# Shaping an antibody interface on a thioredoxin family protein

The target, a thioredoxin family protein from Peptococcus simiae: METVAFSEDYLEGTVLLFFAGEDCGLCNGMRMKTERVLADRDLRLMEVDLAAVPQLRGTFGVFSFPTLLLLQDGRELVRTAGFFDFGPLEKTLDALGL

The starting antibody Fv: VH: EVKLVESGGGLVKPGGSLKLSCAASGFTDDNYAYSWIRQTPEKRLEWVATIIPIWNLTYYPDSVKGRFTISKDNARNTLYLQMSSLRSGDTALYYCTRRSYLPPLKVVWGQGTTVTVSS VL: DVLMTQTPLSLPVSLGDQASISCRSSQSLLYSYGYNNLEWYLQKPGQSPKLLIYKASNRASGVPDRFSGSGSGTDFTLKISRVEAEDLGVYYCFQRKYPPFTFGSGTKLEIK

In silico complex, binder last:
Amino acid sequence: METVAFSEDYLEGTVLLFFAGEDCGLCNGMRMKTERVLADRDLRLMEVDLAAVPQLRGTFGVFSFPTLLLLQDGRELVRTAGFFDFGPLEKTLDALGL
Amino acid sequence: EVKLVESGGGLVKPGGSLKLSCAASGFTDDNYAYSWIRQTPEKRLEWVATIIPIWNLTYYPDSVKGRFTISKDNARNTLYLQMSSLRSGDTALYYCTRRSYLPPLKVVWGQGTTVTVSS
Amino acid sequence: DVLMTQTPLSLPVSLGDQASISCRSSQSLLYSYGYNNLEWYLQKPGQSPKLLIYKASNRASGVPDRFSGSGSGTDFTLKISRVEAEDLGVYYCFQRKYPPFTFGSGTKLEIK
Repeated sequence: METVAFSEDYLEGTVLLFFAGEDCGLCNGMRMKTERVLADRDLRLMEVDLAAVPQLRGTFGVFSFPTLLLLQDGRELVRTAGFFDFGPLEKTLDALGL
Repeated sequence: EVKLVESGGGLVKPGGSLKLSCAASGFTDDNYAYSWIRQTPEKRLEWVATIIPIWNLTYYPDSVKGRFTISKDNARNTLYLQMSSLRSGDTALYYCTRRSYLPPLKVVWGQGTTVTVSS
Repeated sequence: DVLMTQTPLSLPVSLGDQASISCRSSQSLLYSYGYNNLEWYLQKPGQSPKLLIYKASNRASGVPDRFSGSGSGTDFTLKISRVEAEDLGVYYCFQRKYPPFTFGSGTKLEIK
């Protein structure tokens, strides 16, 4: 998963954003699980570098870590936080043909 | 068709302030990226500020951070650049732009408004 | 900041010639999912810049197919297969991967 400071390209099409914080014991496990669960999908998956651009936490309303956020054309479709529930995410991705 | 028209440029002394406007016509949406880009007398192009209204997100290069503020009035479909603590290095032709990320990418530029900072 | 180096700074041509303009970035513009965040703009005399190429190789709407972009990572090229009079002006490359977003210094395409 590539760590990205910020990209306006989040406005283009479908992107999956991962948010992690400092001292987050669950984050490494969920990062690895996210990569495994979504490995076969044609989907942009990026970790947001909140150290470089801390205002993005407020921008996307990320209140807890880890958080996984699916955007389409800049609009939120699906969100999961803590112990990720991939069910709704995969259903949405299937409906989008991804 | 979208058209962007800048205004508010002029002559200002160092340390002064100026507010630029960019009136947009045509269809608008909150998921576009709007920017100010300036062209120096040496013809270099420099990015100055961006606002993304759907995310209520603004960002700036360090060279203008704290001195310039980008904003957008959605009701008037008008983009602003509030400039303060102006220096001679801010002398430029200031363009506003709109980026639409639906493929193919579309980028619209206005005609520009000139800011001259001189003692 | 990402430094964008264009060569040549001035490119005199005859109408009908092929023209080639180079842009090099100080950091890779390639995302892991396979596109390069690089754009080419043309500024004709007395006009504002106009997008020609995005993602290194995609022509913007209405751009003639004599324009092509290529390259990846740090090295990029804009080619014009047969230069026409309306192609004259200053060409800029532009990166948007790393804020602050930065332009090249420009290449002036002019008639010999």

The site combines helical residues S7 to L11, Q55, L56, T59 and F60 with nearby loops and strands. It offers nonpolar side chains, including F6, L11 and M46, among acidic ones such as E2, E8, D9 and E12.

Target residues have no prefix, while H: and L: mark the antibody's heavy and light chains, each numbered sequentially. All complexes here are models, and their binding outcomes are computed rather than measured.

## The heavy chain around F6 and L11

What does H:T50Y do in CDR-H2?

Prediction: computed binding goes down sharply. Threonine only grazes E8, whereas tyrosine lies against F6 and E8. Meanwhile H:Y59 loses its contacts with both, suggesting that the new ring crowds out its neighbor.

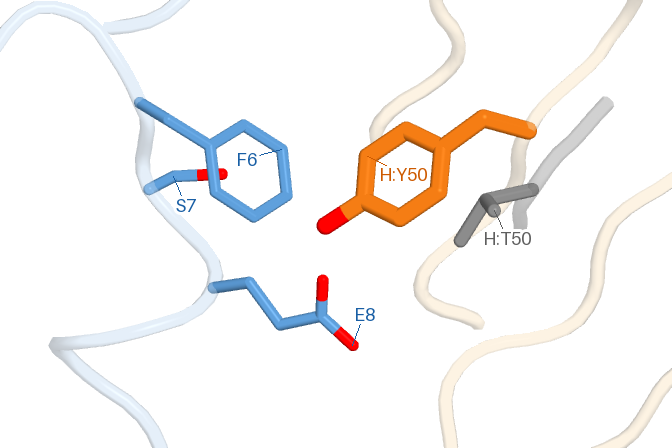
H:T50Y beside F6, S7 and E8, with the old side chain gray, the new one orange and target residues blue. These views use one predicted model apiece and draw its polar contacts as dashes; some don't hold up in repeat predictions, and the text doesn't count them.

How do H:Y32S and H:I52L fare together?

Prediction: the pair is favored by the calculation and becomes the current lead. H:32 stays marginal to L11, while the differently branched H:L52 shifts from F6 and L11 to S7 and E8. H:A33, H:I54 and H:W55 gain packing, which may outweigh lost hydrogen bonds. Neither edit can be credited alone.

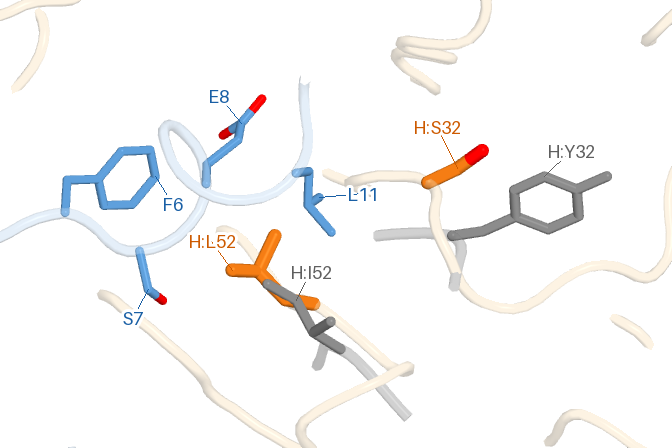
H:I52L and H:Y32S with F6, S7, E8 and L11.

What follows from H:W55Q with H:L57K?

Prediction: the variant is predicted to bind far more weakly. The tryptophan covers a largely nonpolar patch including Y10, L11, F60 and L71, and the leucine meets Q55, L56 and T59. Flexible polar replacements probably cover this surface poorly, though the variant cannot be placed reliably enough to read its contacts.

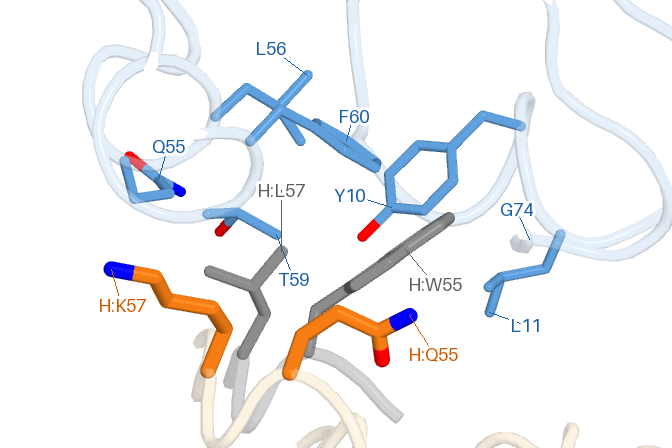
H:W55Q and H:L57K with Y10, L11, L56, T59 and F60.

## The CDR1 loops and their heavy-chain neighbors

What happens with L:Y31H?

Prediction: computed binding goes down. Tyrosine rests against E2 and hydrogen-bonds to D9. Histidine keeps only a faint contact with D9, probably because it is too short to do both jobs.

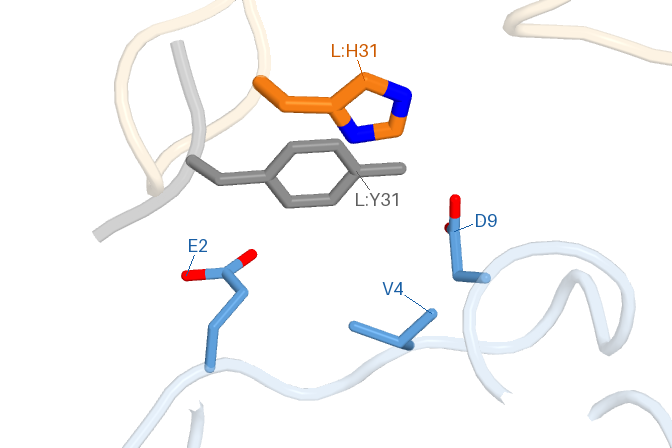
L:Y31H near E2, V4 and D9.

What about H:L52I with H:L57R?

Prediction: this step is disfavored by the calculation. Isoleucine exchanges S7 for L11, and arginine merely skims V53, L56 and T59, giving up leucine's close fit along the helix. A long charged chain may suit that surface poorly, but either edit could be responsible.

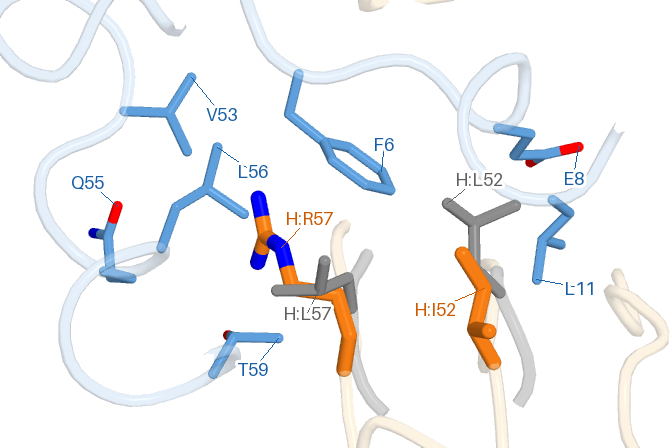
H:L57R and H:L52I with E8, L11, V53, L56 and T59.

How does H:S32D affect the current lead?

Prediction: its predicted binding is weaker. Serine's glancing contact with L11 disappears, and H:L102 leaves D73, although H:D29 gains a salt bridge to R75. Extra negative charge near an acidic site may be costly, but the contacts give no clear explanation.

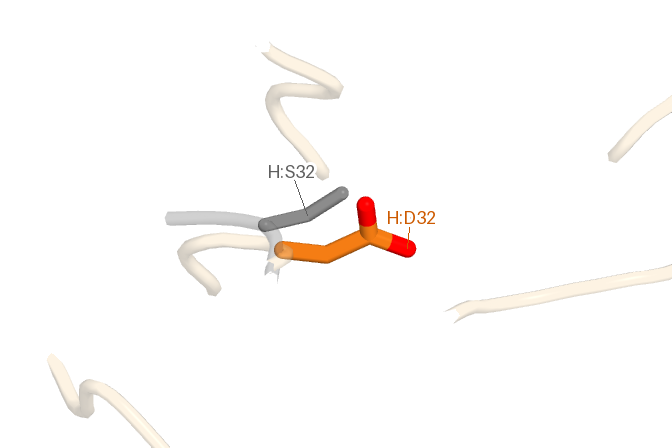
H:S32D, with no target residue close enough to draw.

What does L:Y33W change?

Prediction: computed binding goes up, and the edit joins the current lead. Both rings lie against R44 and M46. The broader indole plausibly covers more of these long side chains, though no new contact appears at this step to confirm it.

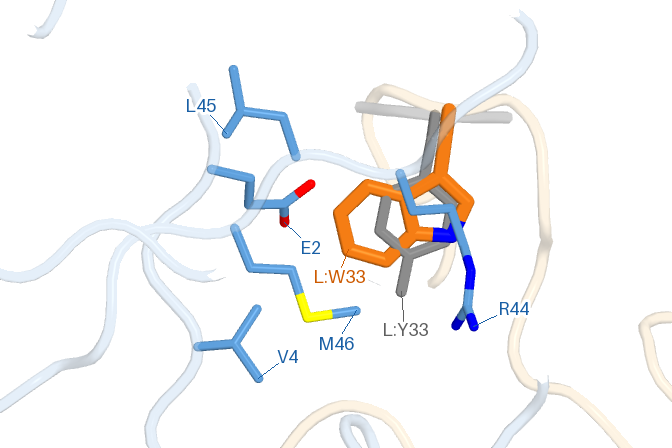
L:Y33W beside E2, V4, R44, L45 and M46.

What if H:L52I accompanies L:W33D?

Prediction: the combination is strongly disfavored by the calculation. Aspartate loses M46 and hardly reaches R44, while isoleucine again swaps S7 for L11. Losing the aromatic surface is a likely cost, with no salt bridge to R44 in return, but the heavy-chain edit may contribute.

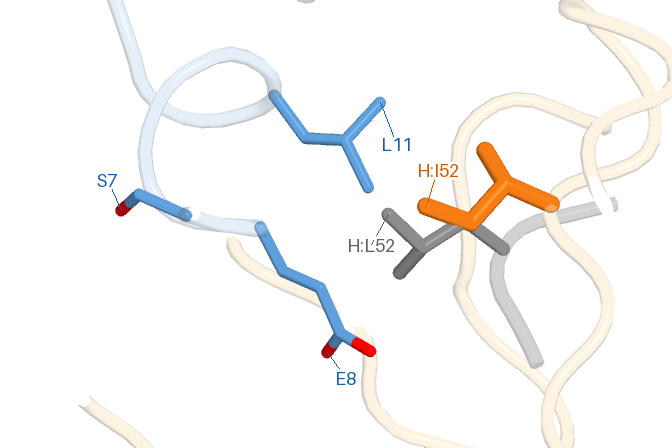
H:L52I with S7, E8 and L11.

## The light chain around E2 and F6

How does L:W33Y combine with L:F101L?

Prediction: computed binding is about unchanged, so the current lead stays. Tyrosine retains R44 and M46, leucine retains F6, and H:Y59 gains a hydrogen bond to the A5 backbone. Since tryptophan alone is favored over tyrosine, L:F101L may be offsetting the reversal.

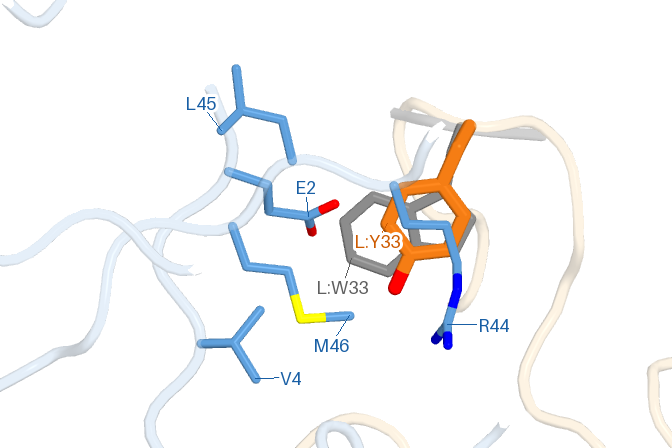
L:W33Y beside E2, V4, R44, L45 and M46.

And L:S32A with L:F101L?

Prediction: this design is predicted to bind more tightly, and both edits are carried forward. L:32 hydrogen-bonds to E2 through its backbone, so alanine preserves the link without a hydroxyl. Leucine again sits against F6, and the H:Y59 bond to A5 reappears. That recurrence hints that the smaller L:101 lets the heavy chain settle, though alanine may also help.

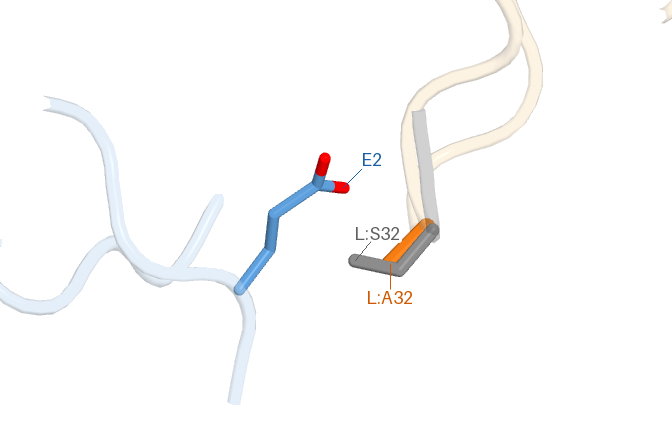
L:S32A next to E2.

## The loops facing S7 to E12

What comes of H:Y59H with L:N37W?

Prediction: computed binding goes down. Histidine keeps F6, V53 and a hydrogen bond to S7, but loses tyrosine's bonds to the A5 and S7 backbone. Tryptophan turns a faint D9 contact into a hydrogen bond, apparently too little to compensate.

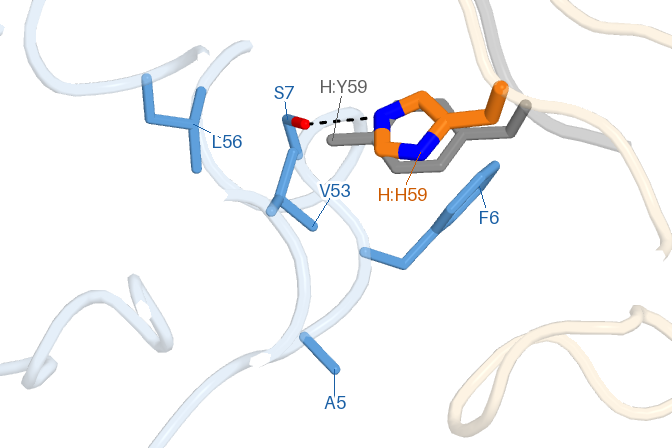
H:Y59H among A5, F6, S7, V53 and L56.

Where do H:Y101K and L:Y35L take the design?

Prediction: the pair is heavily disfavored by the calculation. H:Y101 hydrogen-bonds to E8 and lies across E8, L11 and E12, while L:Y35 only brushes E12 and R44. Neither replacement holds a lasting contact. The heavy-chain ring is probably the greater loss, and positive charge does not appear to replace its fit.

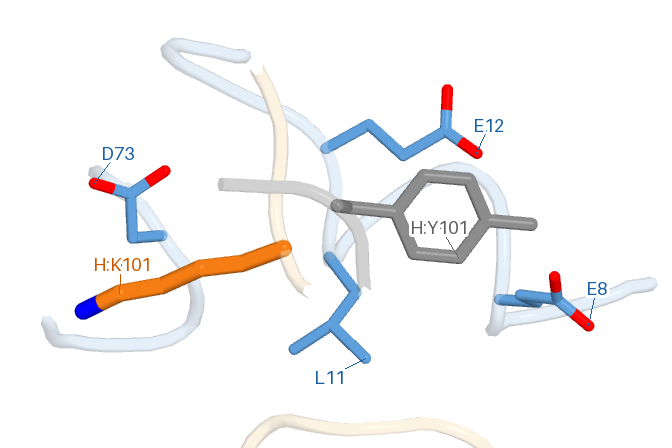
H:Y101K with E8, L11, E12 and D73.

What is the effect of H:T50D with H:Y101E?

Prediction: computed binding goes down steeply. In the current lead, the threonine meets F6 and the tyrosine engages E8, L11 and E12. The variant yields no dependable bound arrangement, so repulsion between the new carboxylates and the acidic helix is only an inference.

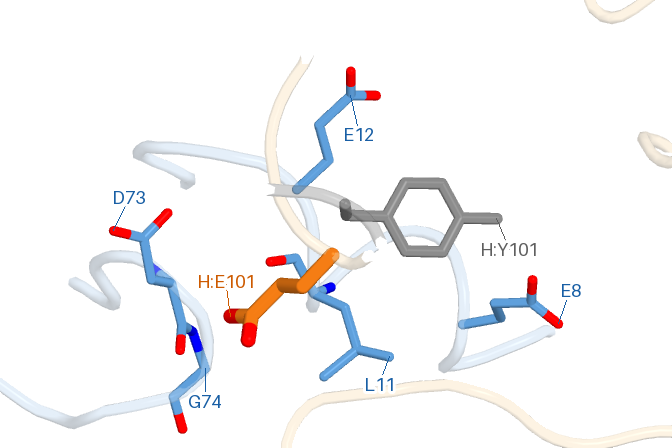
H:Y101E, laid onto the earlier design's pose, with E8, L11, E12, D73 and G74.

How do H:L52V and H:Y59G play out?

Prediction: the variant is predicted to bind more weakly. Valine contacts L11 instead of S7 and E8. Glycine, lacking a side chain, gives up tyrosine's hydrogen bonds and its packing against F6 and V53. Either loss could matter.

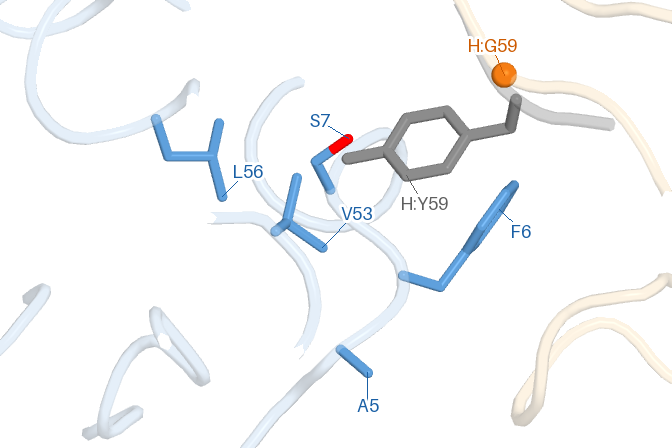
H:Y59G among A5, F6, S7, V53 and L56.

What happens when H:D30Y joins H:R99P?

Prediction: the step is disfavored by the calculation. H:30 goes from no persistent contact to a light touch on R75. Proline cannot form arginine's salt bridge with E8, which seems the likelier cost.

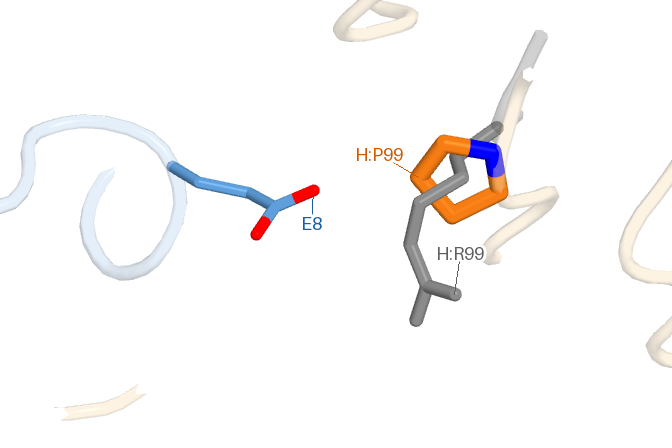
H:R99P next to E8.

What does H:A33F do?

Prediction: its predicted binding is much weaker. Alanine fits against E8, and phenylalanine reaches both E8 and L11. However, H:R99 loses its salt bridge to E8, and H:Y101 loses its hydrogen bond and packing there. The ring seems to displace the glutamate's polar partners.

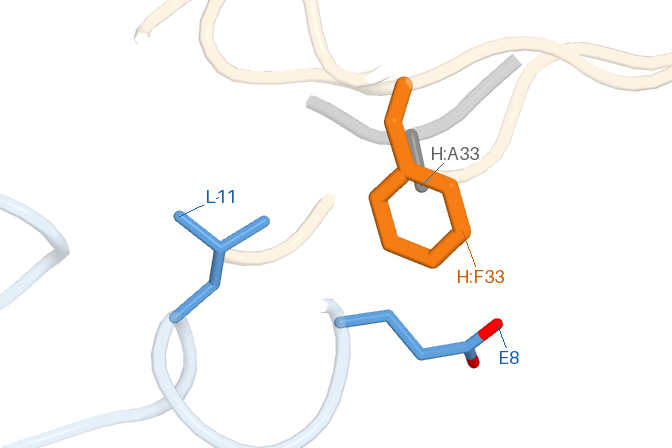
H:A33F with E8 and L11.

## The whole interface

The best design carries H:Y32S, H:I52L, L:S32A, L:Y33W and L:F101L. It is predicted to bind far more tightly than the start, with a confidently modeled interface.

Its sequence: VH: EVKLVESGGGLVKPGGSLKLSCAASGFTDDNSAYSWIRQTPEKRLEWVATILPIWNLTYYPDSVKGRFTISKDNARNTLYLQMSSLRSGDTALYYCTRRSYLPPLKVVWGQGTTVTVSS VL: DVLMTQTPLSLPVSLGDQASISCRSSQSLLYAWGYNNLEWYLQKPGQSPKLLIYKASNRASGVPDRFSGSGSGTDFTLKISRVEAEDLGVYYCFQRKYPPLTFGSGTKLEIK

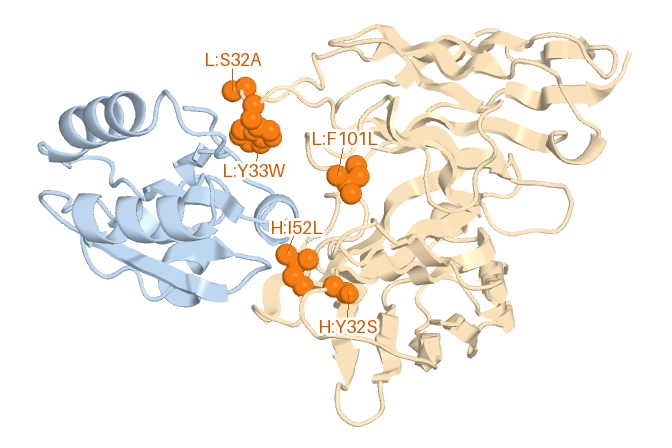
The final complex, with the target pale blue, the binder pale orange and side chains that differ from the start as orange spheres.

The predictions favor nonpolar cover for this target's nonpolar patches: tryptophan at H:55 over Y10, L11 and F60, leucine at H:57 beside L56, and tryptophan at L:33 against R44 and M46. Leucines at H:52 and L:101 and small residues at H:32 and L:32 also feature, though they enter through paired edits.

For the polar surface, they favor well-placed partners. H:R99 and L:R96 pair with E8, L:K97 with E2, and L:K55 with E12. Tyrosines at H:59, H:101 and L:31 combine packing with hydrogen bonds.

They argue against bulky rings at H:33 and H:50, which gain contacts while their neighbors lose them. Designs that add acidic residues at this interface, or trade well-seated rings for small or flexible side chains, are also predicted to bind more weakly.